Designing a minibinder against alkyl hydroperoxide reductase C

Alkyl hydroperoxide reductase C is a bacterial enzyme that breaks down peroxides. The site considered here is mostly loops, with some helix and strand, and mixes hydrophobic and charged side chains.

Target sequence: MPLQLGQPAPDFTLKSTKGKISLSDYKGKWVVLFTHPADFTPICSTEVPEFARRSNEFEKLNAQLIGASVDSVFSHIAWIKDLEKSTGVKIDYPIVADINKELAKKYQVYDEESGLTYRGVFIIDPEGKLQYALYHPMQMGRSVEEILRVLKALQTGGLTPAEWKPGEPLLEEPKTEI

Starting binder, 75 residues: HVDAEKPSYRDVMELEKELQEKDNGAAEAEIEAFAKVKAEFNKKREAGASEEELMRLLREMYRMLEEALEIIANQ

Folding the sequences together gives this model.
């Protein structure tokens, strides 16, 4: 099924650091799914703790963080322990072990040449519909602040102007006719 | 067929995939040891380690995965 905004996000059922999970288990919540190229690498090691530092903000927005890479669940568990030790940040959101590249291919982040993923971010609404997709190349770390801004914008349900920041006015909708 | 003396990173990932699919808890210590070597490989690759050093770590990872799978298969 092609990846398309406003359509059902591709489902999956995969092992994670929190046991086997399905995307559909999170209906009723927003989901912020992000992929990283590989465990134990410099940029990824800055991003995973940063999402965790901001996890309370996602929780207050009724949003579940889910990480993913093509590494095994064994790699993820060891990596989380290493990151928690080095940063002092608890990493409590699930990180999916996409060993078959199923998620990576469905979300169009799989790089055949490297066998790894690009840095994707996907925001899925409580009905399970894909509402945002962002793709960064492997050398470009992501802004968690921007992801939070986009999530808040989506949750307004309204028209956000260029450079909108949370708390600023929405654009007026056209009058309803007929 | 994989040359265990010169495994590629993809060869290691394919064996790690097989391990995750077949794991039954019998090789927990071997899996933990493998994960530590994987961490070392990734850190050294990012630090620009020599091809010889990276190949040494790939061989070690491959051997550890084969051992873990053999333990699992013998349960």

All structures and binding effects described here are computed predictions, not laboratory measurements. Each variant is made from, and compared with, the best design so far, called the current lead. At first that is the starting binder, which has no reliable placement on the target.

Q: What happens to binding when the binder carries E16Q?

A: Binding is predicted to deteriorate. The mutation removes a negative charge from helix 1, but neither version can be placed reliably, so contacts offer no explanation.

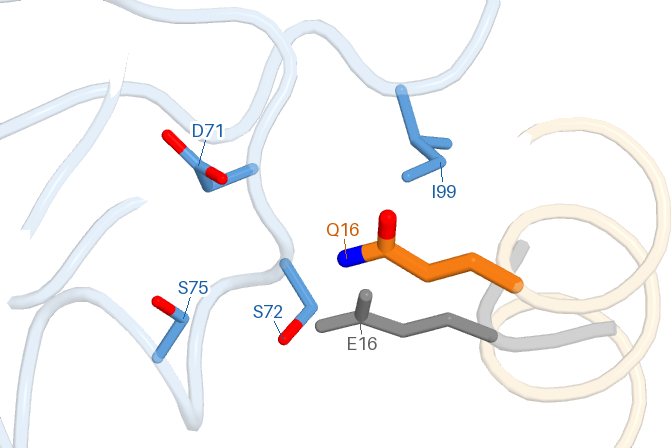
E16Q with target D71, S72, S75 and I99; close-ups show the old side chain gray, the new orange and target residues blue. Each close-up shows one of several predicted models, with close polar atoms joined by dashes; the text counts only contacts that most of the models share.

Q: Does binding survive R10K intact?

A: Yes, it is predicted to improve, and this variant becomes the current lead. The binder now settles on the target, although the new helix 1 lysine makes no consistent contact that would explain why.

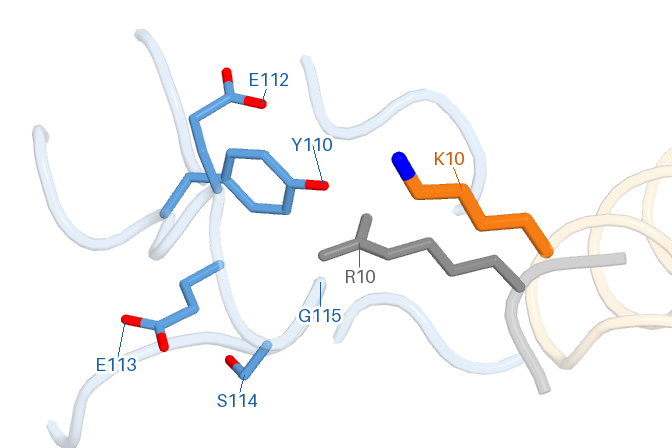
R10K with target Y110 and E112 to G115.

Q: Does the N42R variant gain or lose affinity?

A: It loses a great deal of predicted affinity. In helix 2, N42 hydrogen bonds to the backbone of target D39 and rests against F40. With arginine, the binder's placement becomes uncertain, suggesting that this spot suits a short polar side chain.

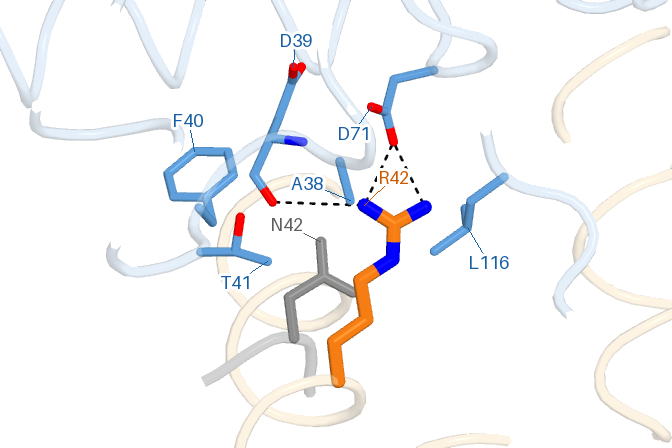
N42R with target D39, F40 and T41.

Q: What does F34Y do to binding?

A: Predicted binding improves greatly, and F34Y joins R10K in the current lead. Neither ring at this helix 2 position steadily touches the target, so the effect is probably indirect. Elsewhere, binder Y9 now meets target L116 and binder K38 hydrogen bonds to target S75, although binder E16 also approaches the like-charged target D71.

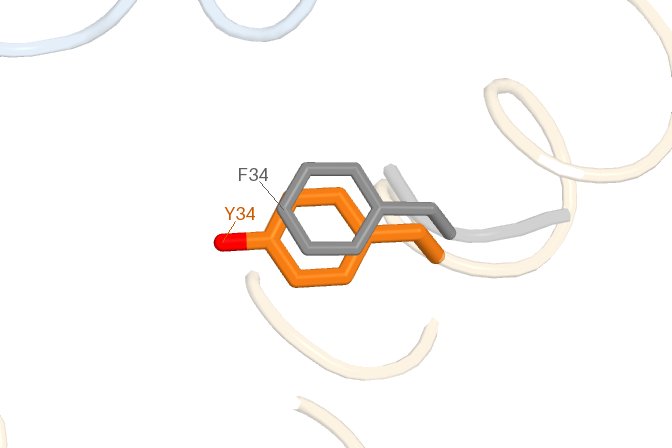
F34Y, with no target residue close enough to draw.

Q: Does binding hold up under A39M?

A: No, it is predicted to weaken. A39 in helix 2 sits against target F40. Methionine keeps that contact and reaches target D82, while binder K10 and K38 pick up target G115 and F40, respectively. Extra contacts need not mean a better fit.

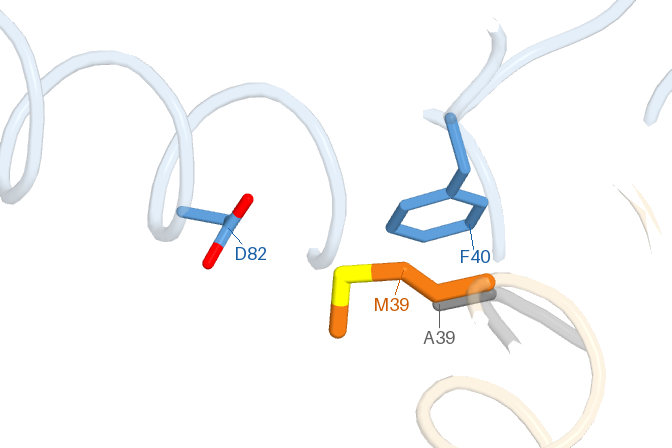
A39M with target F40 and D82.

Q: Is affinity gained or lost with I31L?

A: Predicted affinity falls sharply. Both helix 2 side chains touch target F74, but the binder shifts, perhaps because leucine branches differently. Its E28 and E32 gain salt bridges to target K81, while its Y9 and K10 let go of target L116 and E112.

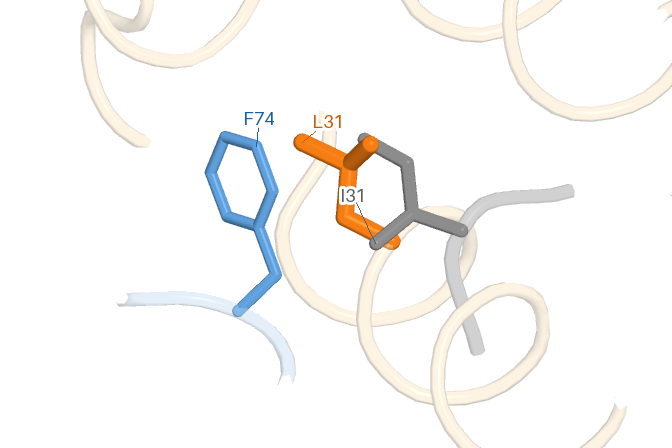
I31L with target F74.

Q: What happens when the binder carries K10Y?

A: Modelled binding deteriorates badly. In the current lead, K10 on helix 1 hydrogen bonds to the backbone of target E112. Tyrosine finds no lasting partner, possibly because its rigid ring cannot follow lysine's path. The bond from binder K38 to target S75 also disappears.

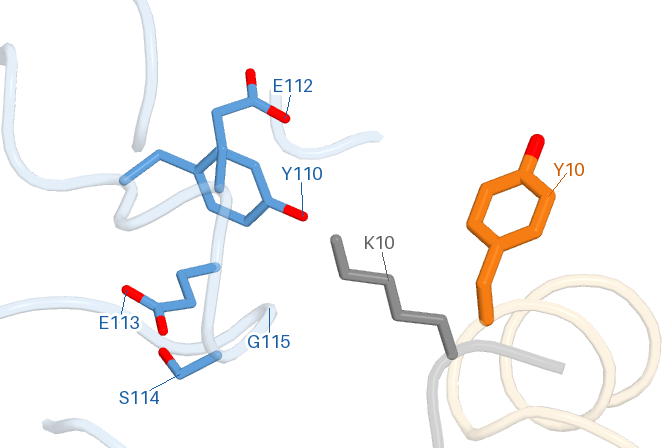
K10Y with target Y110 and E112 to G115.

Q: Does binding survive E21G?

A: No, it is predicted to weaken greatly. E21 only grazes target N100; glycine makes no steady contact, and binder D23 comes off target F74. Since glycine favors helices poorly, the cost may lie in loosening helix 1.

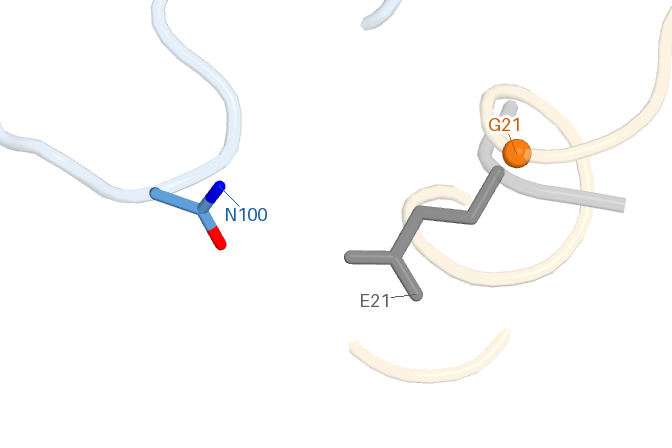
E21G with target N100.

Q: Does E46D raise or lower affinity?

A: It lowers predicted affinity substantially. Both acids lie against target T41 and P42 from helix 2. Aspartate is one carbon shorter, but the unchanged contacts do not explain the loss.

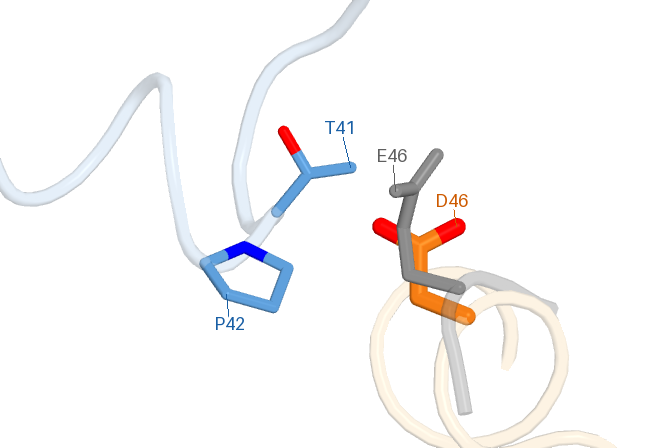
E46D with target T41 and P42.

Q: How does binding respond to D23K?

A: It is expected to deteriorate sharply. This binder loop position touches target F74 with either side chain, but binder Q20 loses its contact with target I99. Reversing the charge may disturb the loop and the neighboring helix end.

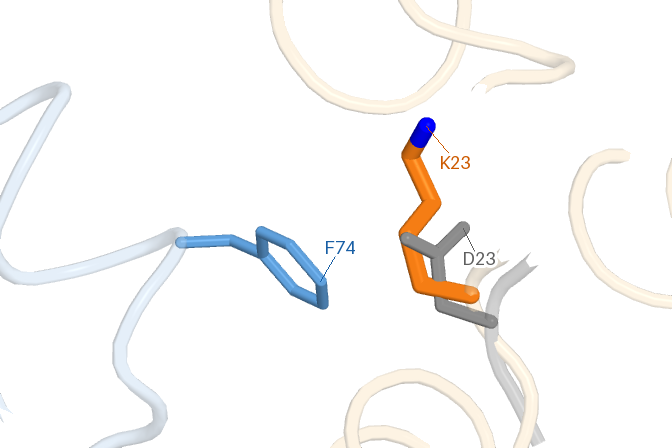
D23K with target F74.

Q: Does binding come through K10E intact?

A: No, predicted binding is much weaker. Glutamate on helix 1 cannot donate lysine's hydrogen bond to the backbone of target E112, and that acidic loop probably repels it. Binder Y9 also leaves target L116, and binder E16 loses its bond to the backbone of target S72.

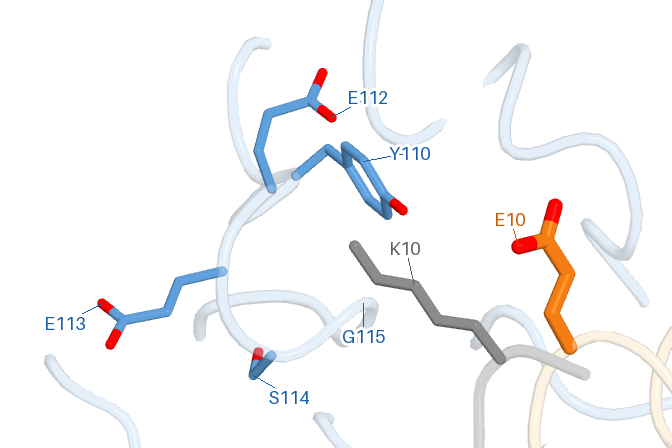
K10E with target Y110 and E112 to G115.

Q: Does the K17T variant gain or lose affinity?

A: It loses heavily in the prediction. K17 on helix 1 lies along target I99 and hydrogen bonds to N100. Threonine keeps the packing but loses the bond, presumably for lack of reach. Binder K10 also loses its bond to target E112.

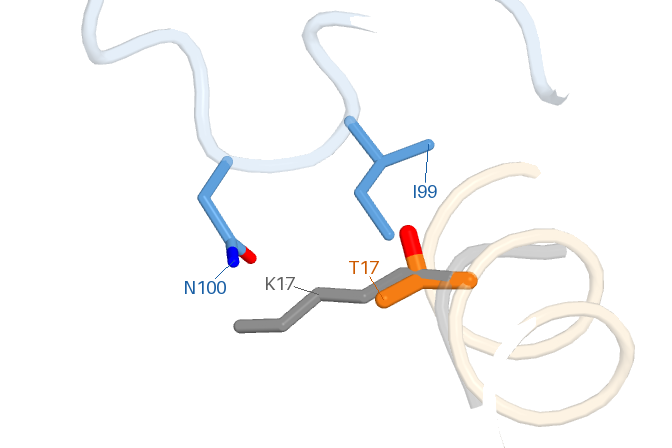
K17T with target I99 and N100.

Q: What happens to binding with Y9T?

A: Computed binding deteriorates greatly. Y9 on helix 1 leans on target L116, which the smaller threonine seems unable to reach. The bonds from binder K10 and E16 to the target backbone also vanish, suggesting that the ring helps seat this helix.

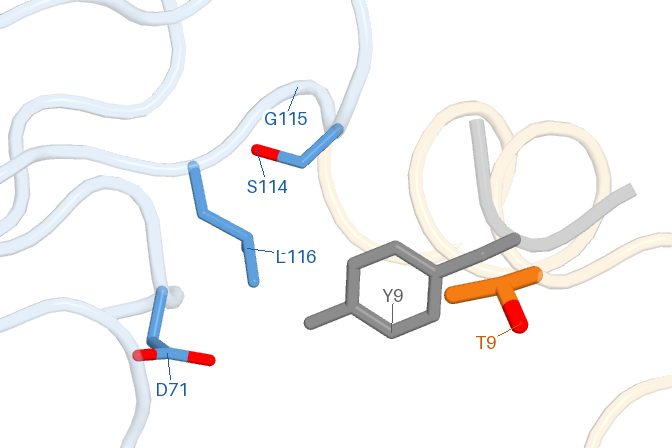
Y9T with target D71, S114, G115 and L116.

Q: Does binding survive A35L intact?

A: Yes, it is predicted to improve greatly, and A35L enters the current lead. Alanine in helix 2 only brushes target F40 and A78, whereas leucine nestles against F74, S75 and A78, probably filling a largely hydrophobic gap. Binder K10 adds a salt bridge to target E112 and contact with G115, though binder Q20 loses a backbone hydrogen bond to target K15.

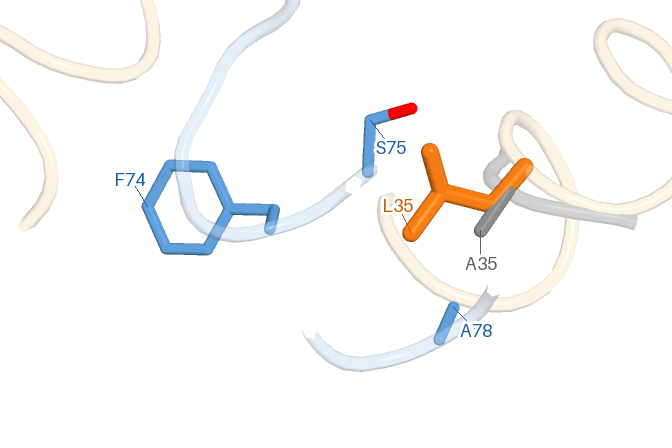
A35L with target F74, S75 and A78.

Q: Is affinity gained or lost with M13L?

A: Neither; predicted affinity is about the same, so the current lead keeps methionine. M13 on helix 1 skims target V70 and D71. Leucine also skims G115 and L116, while binder R45 loses target L116. Such light contact may explain the tolerance.

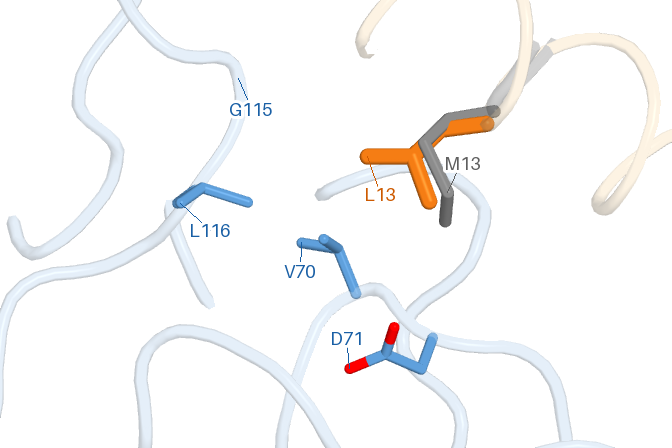
M13L with target V70, D71, G115 and L116.

Q: What does K38A do to binding?

A: Binding is predicted to deteriorate severely. From helix 2, K38 forms a salt bridge with target D71, and both touches and hydrogen bonds to S75. Alanine can supply neither polar link, and the binder no longer docks reliably, suggesting that this lysine is an anchor.

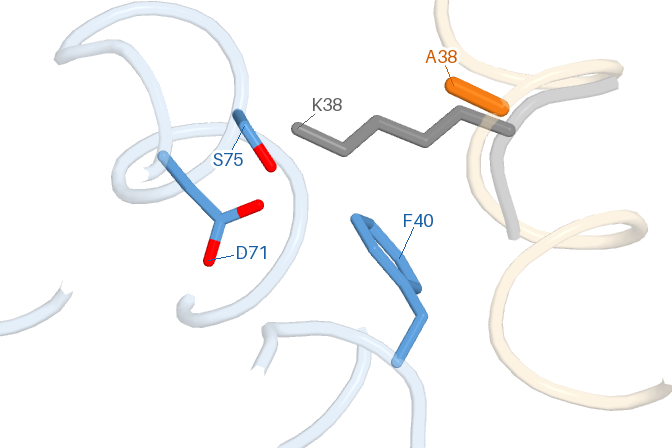
K38A with target F40, D71 and S75.

Q: Does binding hold up under A39I?

A: No, modelled binding weakens greatly. Alanine and isoleucine both meet target F40, so contacts alone give no reason. Together with A39M, the result suggests that this helix 2 position has little room for bulk.

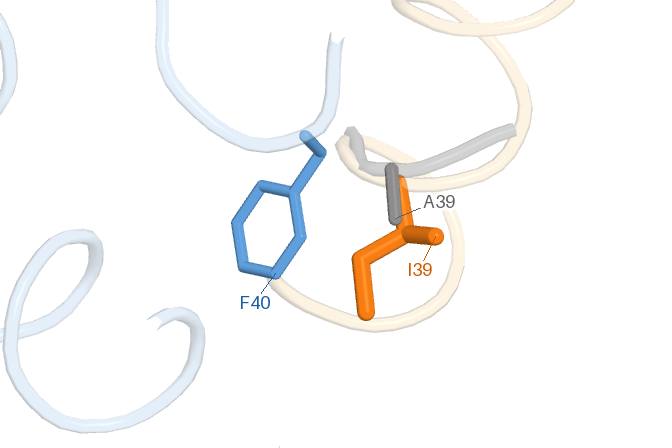
A39I with target F40.

Q: Does L35F raise or lower affinity?

A: It lowers predicted affinity steeply. The ring on helix 2 keeps leucine's partners and adds target F40, but binder I31 comes off target F74. Binder Q20 regains its bond to target K15 while losing I99. Phenylalanine may overfill a space that alanine underfills.

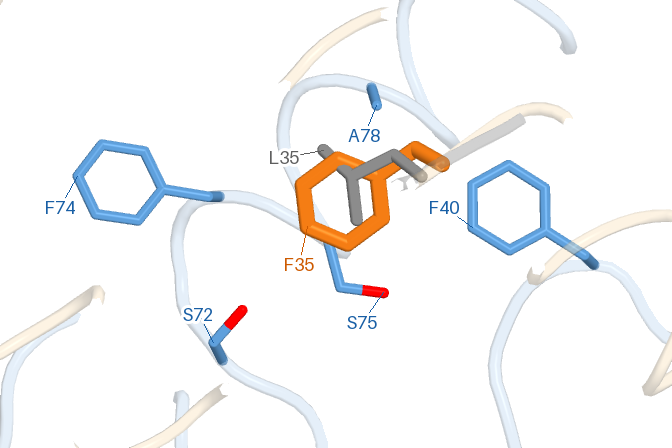
L35F with target F40, F74, S75 and A78.

The best design overall is R10K+F34Y+A35L. It is predicted to bind far better than the start, with a confidently modelled interface.

Final sequence: HVDAEKPSYKDVMELEKELQEKDNGAAEAEIEAYLKVKAEFNKKREAGASEEELMRLLREMYRMLEEALEIIANQ

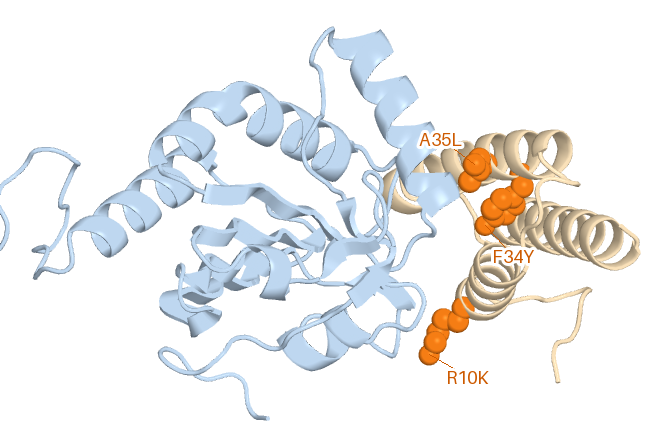
The final complex, with the target pale blue, the binder pale orange and the side chains of R10K+F34Y+A35L as orange spheres.

The predictions favor a binder that covers target F74 with L19, Q20, D23, I31 and L35. Shape matters in helix 2: leucine beats both alanine and phenylalanine at 35, isoleucine beats leucine at 31, and a small alanine is preferred at 39, against target F40. On helix 1, they favor tyrosine at 9 against target L116, while 13 accepts methionine or leucine.

Around this packing, they favor long, positive lysines on the binder: K38 for target D71 and S75, K10 for target E112, and K17 for target I99 and N100. The binder's compact N42 suits the backbone of target D39, and its Y34 helps without steady contact.

The predictions argue against shortening binder residues 9, 17, 38 or 46, enlarging 39 or 42, placing glycine at 21, or reversing the charge at 10 or 23. Even when a side chain keeps its own contacts, check what happens to the rest of the interface.